# Supplementary Note: Sequence Changes in an 84-Residue Minibinder Against a Bola-like Protein

## Starting design and its placement

The target was a Bola-like protein from Ustilaginomycotina; the sequence used may be one domain of it.

Target sequence: MSVEESIRAKLTGEFSPAHLFIRNDSSKHAHHAAMVAQGGGNGETHFFVELVSDAFAGKTHIARHRAVNALLAPEFERGLHALSLRLKTPAEVAKEQQGCCSSQA

The binder was a helical minibinder of 84 residues.

Starting binder sequence: SEPSEEEKREEMLRELEEFKIDAIDFVKYMRKEPGTSDETLFDQLKYITSDFLEDLNEKNGVKLDMSEDELEEFIKDILKKAKQ

Predicted complex (target, then binder):
């Protein structure tokens, strides 16, 4: 099971998300000296994650980030270096879309 | 029943200071993880802070003015204070 598959499975099981998007950004950081020194994980070190879940209702932005990082601590030991996280509720996403007309319509 | 815009801004700045304290603690936690760089933390804090400010502004109906330079300095100060 890859690091990405492990992240997807854990986030799905813990948060039952309405939407989950994971993007591997590791190639943007491949020339960092720390990644070379690790000797592994050359395709699975940096991820962007967008997670939309009702489980975040009532939580501060910091509390949401702490919960996700704690859940994925074993993945950090397997070579995960960094997560860029966008953590929202469906209500928050719906509110953002009201402020912007769809460009595809 | 109707605080002035200045009174609202003062309360919003207090809430932002509380957010900053939480963010410092978050950075201390994240730095315990091997390989977490200040560049990555800066990017994460930029997302978190922008999102918090958006919610704060919407809730109060007043926009805190924070230039891109001010936001960057705010985040750099968080990263610096988390080393103490």
């Amino acid at each position: 099971m890859s690091v990405e598959e492990s992240i997807r499975a854990k986030l799905t099981g813990e948060f039952s998300p309405a939407h989950l998007f994971i993007r591997n950004d590791s190639s943007k950081h491949a020339h960092h000296a720390a990644m070379v020194a690790q000797g592994g994980g050359n395709g699975e070190t940096h991820f962007f994650v967008e997670l939309v879940s009702d489980a975040f209702a009532g939580k501060t932005h910091i509390a949401r980030h702490r919960a996700v990082n704690a859940l994925l601590a074993p993945e950090f030991e397997r070579g995960l270096h960094a997560l860029s996280l966008r953590l929202k509720t469906p209500a928050e996403v719906a509110k953002e879309q009201q402020g912007c007309c769809s460009s595809q319509a | 029943s109707e605080p002035s815009e200045e009174e609202k801004r003062e309360e919003m700045l207090r809430e932002l200071e509380e957010f900053k304290i939480d963010a410092i603690d978050f950075v201390k936690y994240m730095r315990k993880e091997p390989g977490t760089s200040d560049e990555t933390l800066f990017d994460q804090l930029k997302y978190i802070t922008s999102d918090f400010l958006e919610d704060l502004n919407e809730k109060n109906g007043v926009k805190l003015d924070m230039s891109e330079d001010e936001l960057e300095e705010f985040i750099k100060d968080i990263l610096k204070k988390a080393k103490q």

Two binder helices formed the modelled interface. On helix 1, Phe19, Asp22 and Phe26 packed against target Ile62. Phe26 also reached target His65 and Arg66, Asp25 formed a salt bridge with Arg66, and Met30 lay against Asn69. On helix 2, Thr40, Gln44 and Tyr47 met the target strand at Ala82 to Ser84, Ile48 packed on His65, and Asp51 and Asp55 hydrogen-bonded to His61.

All structures here are predictions, and each mutation's effect was inferred by comparing how a structure prediction model rated the interfaces, not by experiment. Each variant was built on the incumbent, the best design so far, and compared with it.

## p.Ile48His

This mutation replaced a nonpolar helix 2 residue that packed on target His65. The variant was predicted to be strongly deleterious, and the incumbent was retained. The model no longer placed the binder with confidence, so no new contacts can be described. Exchanging a greasy side chain for a polar, ionizable one beside a target histidine probably suited this site poorly.

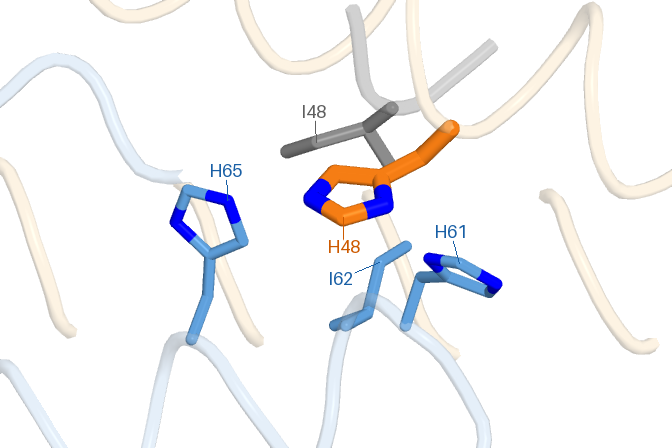
Close-up of p.Ile48His, with the old side chain in gray, the new one in orange, and target His61, Ile62 and His65 in blue. In every panel, a dashed line is a polar contact in that particular model; the text follows the consensus of the predictions, so the two can differ.

## p.Tyr29Trp

Tyr29, on helix 1, made only a marginal contact with target Ala70. Its replacement by tryptophan was predicted to be strongly beneficial, and the variant became the incumbent. Trp29 packed across Arg66, Asn69 and Ala70 of the target helix. Elsewhere, Ser37 gained packing on His81 and a hydrogen bond to its backbone, while Glu33 came near the like-charged Glu77. The larger aromatic surface of tryptophan likely accounts for much of the gain.

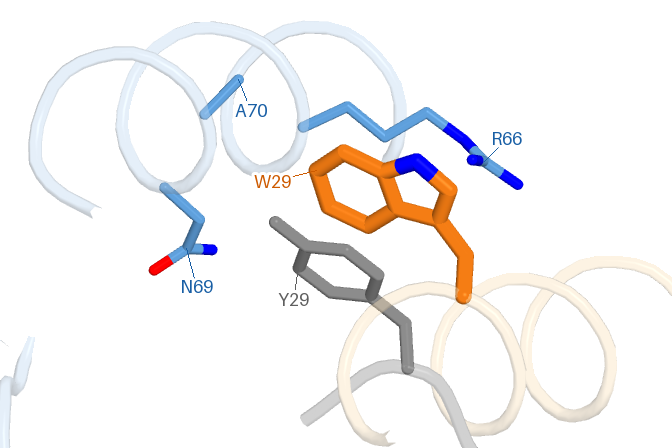
Close-up of p.Tyr29Trp, with target Arg66, Asn69 and Ala70.

## p.Phe26Tyr

Phe26 sat on helix 1 against target Ile62, His65 and Arg66. Adding a hydroxyl to this ring was predicted to be deleterious, so the incumbent stood. Tyr26 kept all three packing contacts and even gained a hydrogen bond to target Asn69. The contacts therefore do not explain the loss; a cost for placing a polar group in a largely packed site is one possibility.

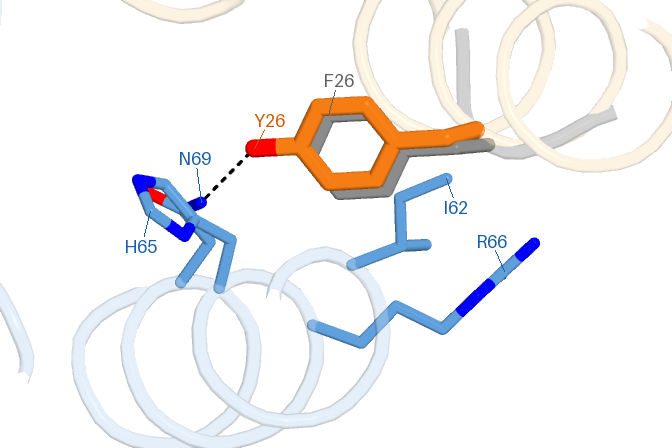
Close-up of p.Phe26Tyr, with target Ile62, His65, Arg66 and Asn69.

## p.Phe19Asn, p.Met30Lys, p.Tyr47Leu and p.Glu58Phe

Four mutations were combined. Phe19 packed on target Ile62, Met30 on Asn69, and Tyr47 on Phe48 and Arg86, while Glu58 held a salt bridge with Lys95. Together they were predicted to be deleterious, and the incumbent was unchanged. Asn19 scarcely met Ile62, and Leu47 shifted to Ser84. Lys30 gained a hydrogen bond to Asn69 and packing on Phe76; Phe58 still packed on Lys95 but could not pair with its charge. Hydrogen bonds from Thr40 and Asp43 also disappeared. Lost nonpolar and charged contacts may both have contributed, but the mutations were not separated.

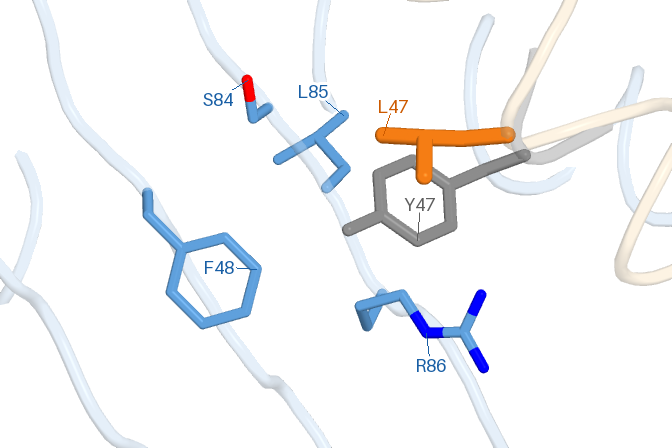
Close-up of p.Tyr47Leu, with target Phe48, Ser84, Leu85 and Arg86.

## p.Phe26Leu

This mutation returned to Phe26 and its packing on target Ile62, His65 and Arg66, now removing the aromatic ring while keeping a nonpolar side chain. It was predicted to be deleterious, and the incumbent held its place. Leu26 retained Ile62 and Arg66 but lost His65, and the whole binder shifted. Ser37 let go of His81, although Asp51 gained a hydrogen bond to His61. The missing aromatic surface is a plausible cause.

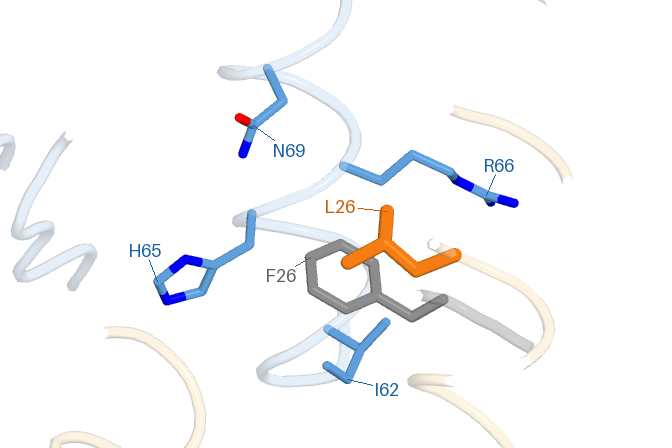
Close-up of p.Phe26Leu, with target Ile62, His65, Arg66 and Asn69.

## p.Asp22Asn, p.Met30Ser, p.Gly35Asn and p.Glu39Val

Here Asp22 lightly touched target Ile62, Met30 packed on Asn69, and loop residue Gly35 brushed Phe76 and Leu80. Glu39 hydrogen-bonded to His46 and His81 and packed on Ala82. The variant was predicted to be strongly deleterious and was not carried forward. Asn22 packed on Ile62 and Asn35 hydrogen-bonded to the backbone of Phe76, but Ser30 had no lasting target contact and Val39 only grazed His32. Loss of the Glu39 hydrogen bonds, which valine's side chain cannot replace, may have mattered, though no single mutation can be blamed.

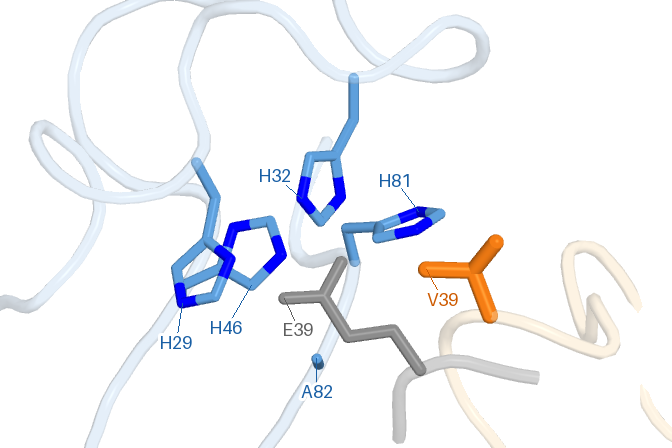
Close-up of p.Glu39Val, with target His29, His32, His46, His81 and Ala82.

## p.Gln44Ser and p.Asp55Ser

Gln44 hydrogen-bonded to target His65, Asn69 and the backbone of Leu83, and packed on His65 and Leu85. Asp55 hydrogen-bonded to His61. Shortening both side chains was predicted to be strongly deleterious, leaving the incumbent in place. Ser44 kept only slight contact with His65 and Leu83, whereas Ser55 preserved the bond to His61. The shorter reach at position 44 is the most visible loss, but the pair was not resolved.

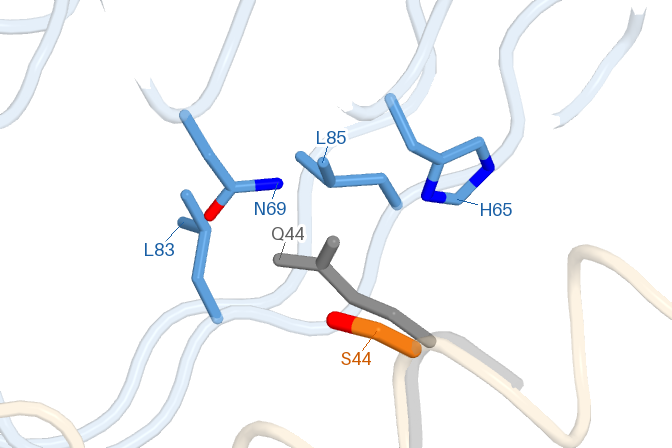
Close-up of p.Gln44Ser, with target His65, Asn69, Leu83 and Leu85.

## p.Phe26Tyr, p.Gln44Glu, p.Glu58Asp and p.Lys63Pro

This variant combined the tyrosine already seen at position 26 with changes to Gln44, which bonded to target His65, Asn69 and Leu83, to Glu58, which was paired with Lys95, and to Lys63, a loop residue without target contact. It was predicted to be strongly deleterious, and the incumbent remained. Tyr26 behaved as before, but Glu44 barely met Asn69 and Leu83, and Asp58 lost Lys95 altogether. Because p.Phe26Tyr alone had been less damaging, the other mutations probably added harm, in proportions unknown.

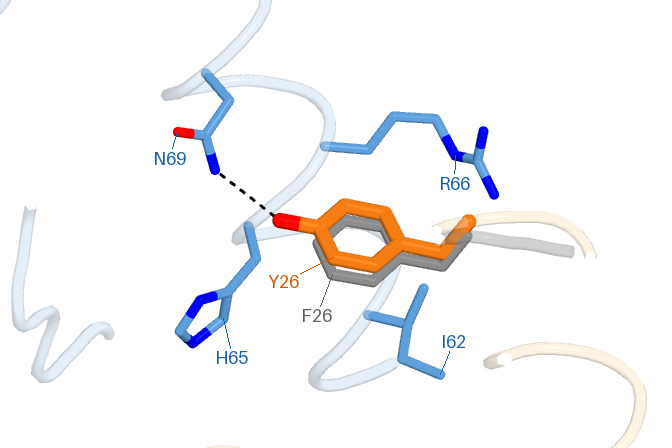
Close-up of p.Phe26Tyr in the four-mutation variant, with target Ile62, His65, Arg66 and Asn69.

## p.Asp25Glu, p.Phe26Met, p.Ile48Phe and p.Glu58Asp

Asp25 lay near target Arg66, Phe26 packed on Ile62, His65 and Arg66, Ile48 on His61, Ile62 and His65, and Glu58 paired with Lys95. Changing all four was predicted to be strongly deleterious, and the incumbent survived. The predicted placement was too uncertain for contacts to be read. Three of these residues lie close together around the target helix, so disturbed packing there is a reasonable suspicion, but the individual effects are unknown.

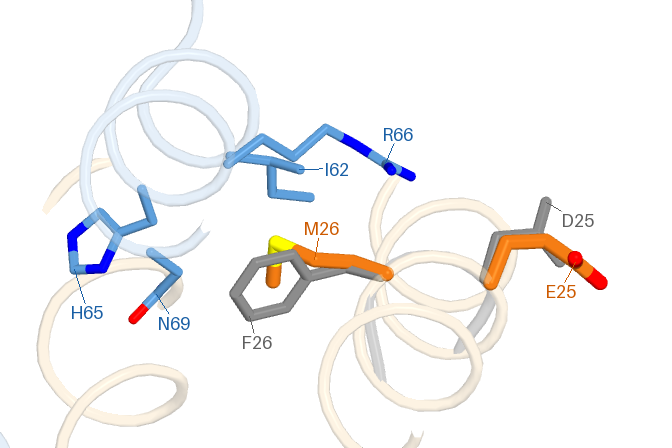
Close-up of p.Phe26Met and p.Asp25Glu, with the variant laid onto the earlier design's pose and target Ile62, His65, Arg66 and Asn69 drawn.

## p.Phe26Tyr and p.Asp55Met

Phe26 again packed on target Ile62, His65 and Arg66, and Asp55 hydrogen-bonded to His61. The double variant was predicted to be strongly deleterious, so the incumbent did not change. No dependable placement emerged. As p.Phe26Tyr alone had been milder, Met55 or its combination with Tyr26 probably worsened matters; methionine's side chain cannot replace the carboxylate's hydrogen bond to His61.

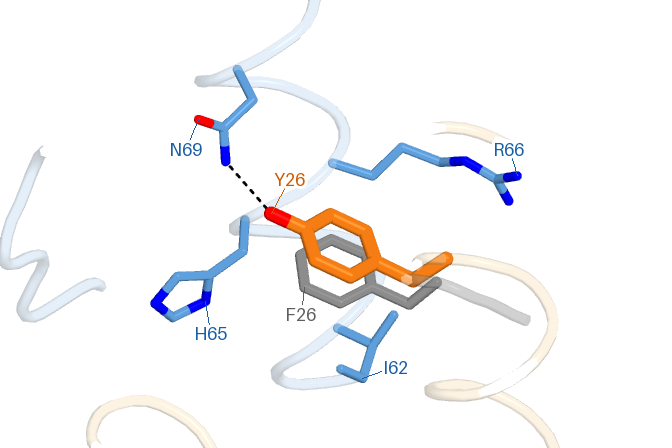
Close-up of p.Phe26Tyr in the variant with p.Asp55Met, with target Ile62, His65, Arg66 and Asn69.

## p.Pro34Leu and p.Gln44Glu

Pro34, at the end of helix 1, made slight contact with target Phe76 and Glu77, while Gln44 had its hydrogen bonds to His65, Asn69 and Leu83. The pair was predicted to be beneficial and became the incumbent. Leu34 packed on Asn69, Ala73 and Phe76. Glu44 only skimmed Leu83, Ser37 lost its His81 contacts, and Phe52 gained packing on His61. The new nonpolar contact from Leu34 likely helped, but the separate effect of Glu44 remained unclear.

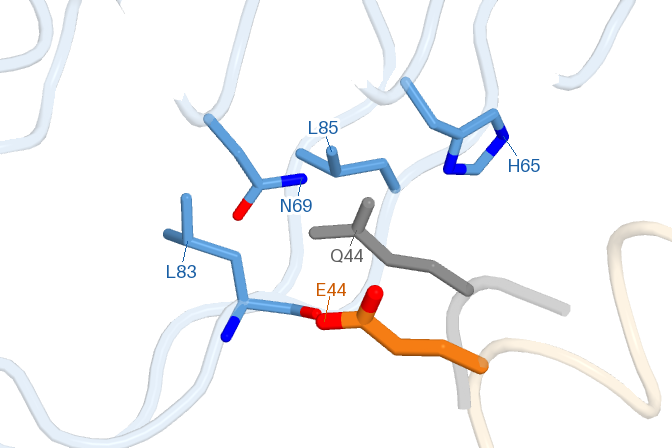
Close-up of p.Gln44Glu, with target His65, Asn69, Leu83 and Leu85.

## p.Ser37Glu and p.Asp55Ser

Ser37, in the loop between the helices, just touched target His81. Asp55 hydrogen-bonded to His61 but also lay near the like-charged Glu92. Together the mutations were predicted to be neutral, and the incumbent was kept. Glu37 gained a hydrogen bond to His81, and Ser55 retained the one to His61 without the negative charge. Preserved polar contact at position 55 fits the small effect.

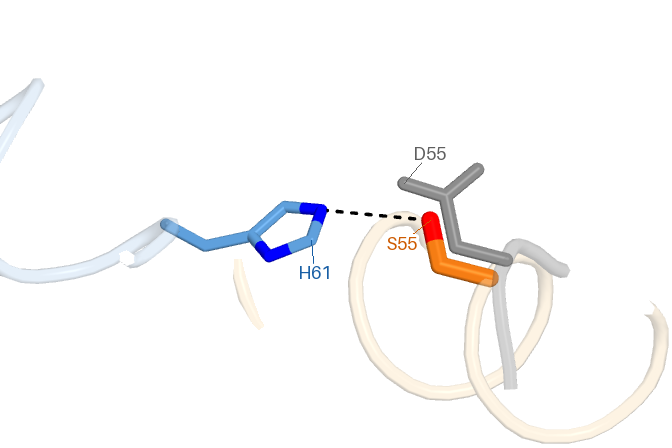
Close-up of p.Asp55Ser in the variant with p.Ser37Glu, with target His61.

## p.Asp55Ser

Tested alone, this mutation again replaced the aspartate bonded to target His61 and close to Glu92. It was predicted to be neutral, with no change of incumbent. Ser55 kept the hydrogen bond and removed the like-charge proximity. A small polar side chain therefore appeared sufficient here.

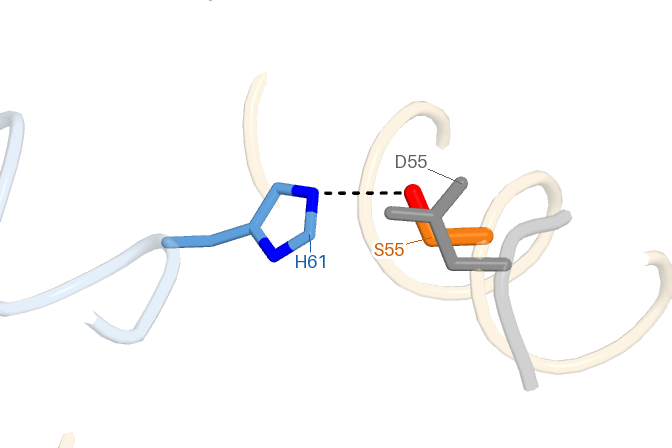
Close-up of p.Asp55Ser alone, with target His61.

## p.Asp22Phe and p.Ser37Tyr

Asp22 packed on target Ile62, and Ser37 lightly touched His81. Introducing two aromatic residues was predicted to be deleterious, and the incumbent stayed. Tyr37 packed on His32 and His81, but Phe22 made less contact with Ile62 than Asp22 had, and Phe52 lost His61. Bulk at position 22 may have fitted poorly, although the two mutations were not tested apart.

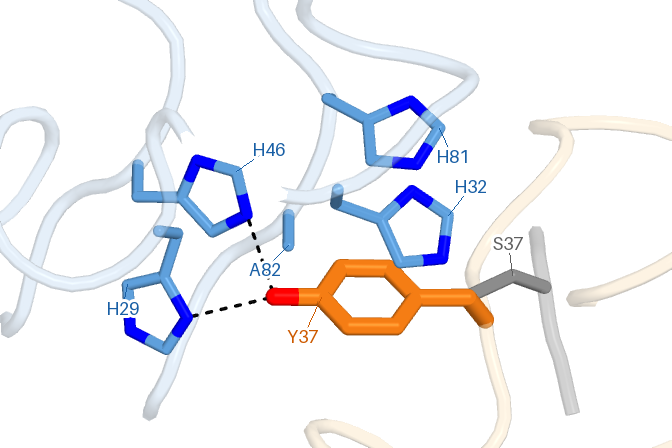
Close-up of p.Ser37Tyr, with target His29, His32, His46, His81 and Ala82.

## p.Phe19Tyr and p.Phe52Leu

Phe19 packed on target Ile62 and Phe52 on His61. The double variant was predicted to be neutral, so the incumbent was not replaced. Tyr19 still packed on Ile62 and Leu52 on His61. Retention of both contacts is consistent with the result.

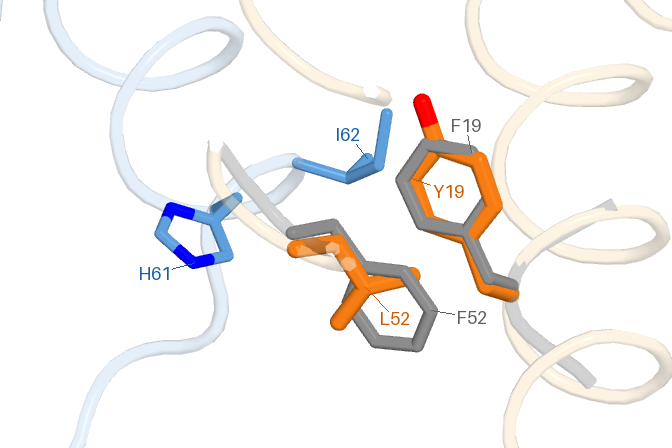
Close-up of p.Phe19Tyr and p.Phe52Leu, with target His61 and Ile62.

## p.Glu39Lys, p.Glu44Gln, p.Phe52Ile and p.Glu58Lys

Glu39 and Glu44 touched target His32 and Leu83 only slightly, Phe52 packed on His61, and Glu58 sat near Lys95 and Cys100. The set was predicted to be deleterious and was set aside. Gln44 regained hydrogen bonds to His65, Asn69 and the backbone of Leu83, and Ile52 kept His61. Lys39 found no stable partner, and Lys58 only neared Glu96. Reversing the charge near Lys95 may have been unfavorable, but this was not isolated.

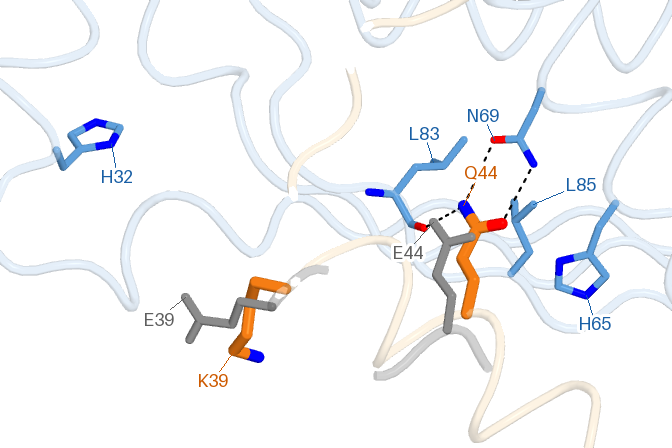
Close-up of p.Glu44Gln and p.Glu39Lys, with target His32, His65, Asn69, Leu83 and Leu85.

## p.Phe19Tyr, p.Thr36Val, p.Asp55Ser and p.Ile75Val

Phe19 packed on target Ile62 and Asp55 bonded to His61; Thr36 and Ile75 had no steady target contact. The combination was predicted to be beneficial and became the incumbent. Tyr19 and Ser55 preserved their predecessors' contacts, Val36 packed on Phe76, and Val75 remained away from the target. Nonpolar contact by Val36 is the clearest candidate for the gain, though it was never tested alone.

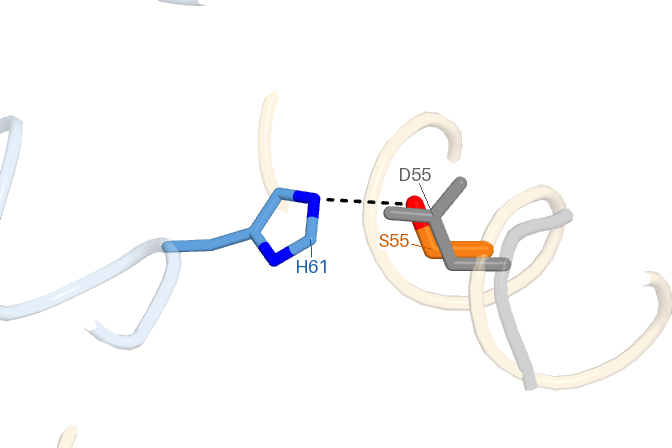
Close-up of p.Asp55Ser in the four-mutation variant, with target His61.

## p.Tyr19Gln, p.Ala23Met, p.Leu34Val and p.Tyr47Phe

Tyr19 and Ala23 packed on target Ile62, Leu34 on Asn69, Ala73 and Phe76, and Tyr47 on Arg86. The variant was predicted to be strongly deleterious, and the incumbent endured. Gln19 barely met His61 and Ile62, and Val34 lost Asn69. Met23 kept Ile62, and Phe47 packed on Phe48, Ser84 and Leu85. The Asp25 salt bridge with Arg66 and the Ser55 bond to His61 also vanished. Weaker packing at 19 and 34 may have contributed, without a clear culprit.

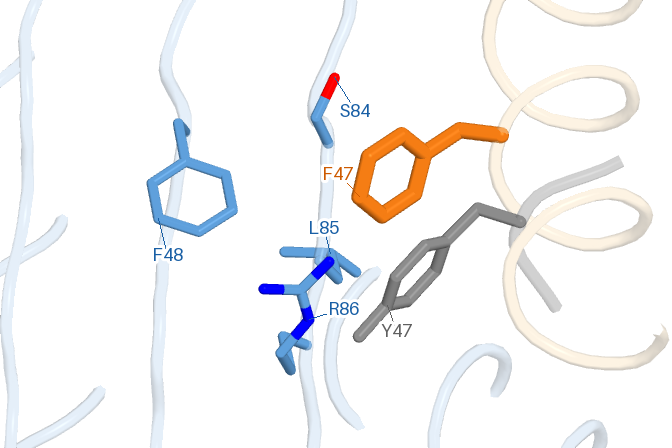
Close-up of p.Tyr47Phe, with target Phe48, Ser84, Leu85 and Arg86.

## p.Thr40Val

Thr40, on helix 2, packed on target Ala82. Its replacement by valine was predicted to be neutral, and the incumbent was retained. Val40 packed on both His81 and Ala82. The extra nonpolar contact evidently brought little predicted advantage.

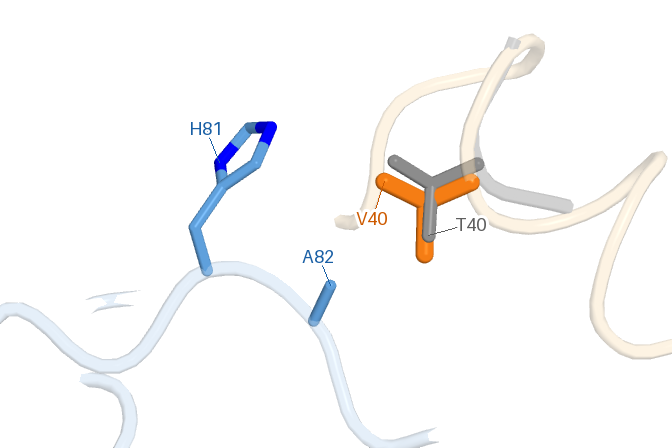
Close-up of p.Thr40Val, with target His81 and Ala82.

## Final design

The overall best was the variant carrying p.Phe19Tyr, p.Tyr29Trp, p.Pro34Leu, p.Thr36Val, p.Gln44Glu, p.Asp55Ser and p.Ile75Val relative to the start. It was predicted to be far better than the starting design, with a confidently modelled interface.

Final binder sequence: SEPSEEEKREEMLRELEEYKIDAIDFVKWMRKELGVSDETLFDELKYITSDFLESLNEKNGVKLDMSEDELEEFVKDILKKAKQ

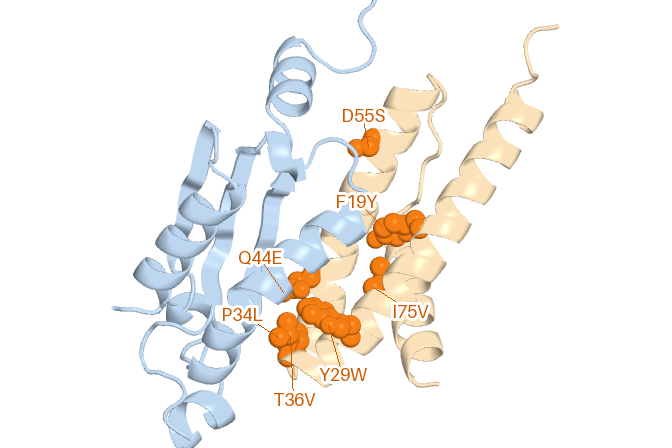
The whole final complex, with the target in pale blue, the binder in pale orange, and side chains that differ from the start as orange spheres.

## What this target wants from a binder

The predictions favored a nonpolar, largely aromatic face on binder helix 1 against the target helix from His61 to Phe76. The firmest lessons came from single mutations: tryptophan at 29 was strongly favored over tyrosine, and phenylalanine at 26 over both tyrosine and leucine. Position 19 accepted phenylalanine or tyrosine against Ile62. Leucine at 34 and valine at 36 probably helped by covering the Phe76 region, but both arrived alongside other mutations.

On helix 2, isoleucine at 48 was strongly favored over histidine. Position 55 needed only a small polar partner for His61, since serine matched aspartate. Position 52 tolerated leucine, and position 40 accepted threonine or valine. Position 44 remained unresolved: glutamine made more contacts, yet glutamate was present in the best design.

The modelled salt bridges from Asp25 to Arg66 and Glu58 to Lys95 are sensible features to preserve, although their value was never isolated. The predictions advise against polar replacements within the packed core at 26 and 48, and suggest caution with changes at 22, 30, 39 and 58, which appeared only in losing combinations. An added hydrogen bond was no guarantee of improvement: tyrosine at 26 gained one and still fared worse.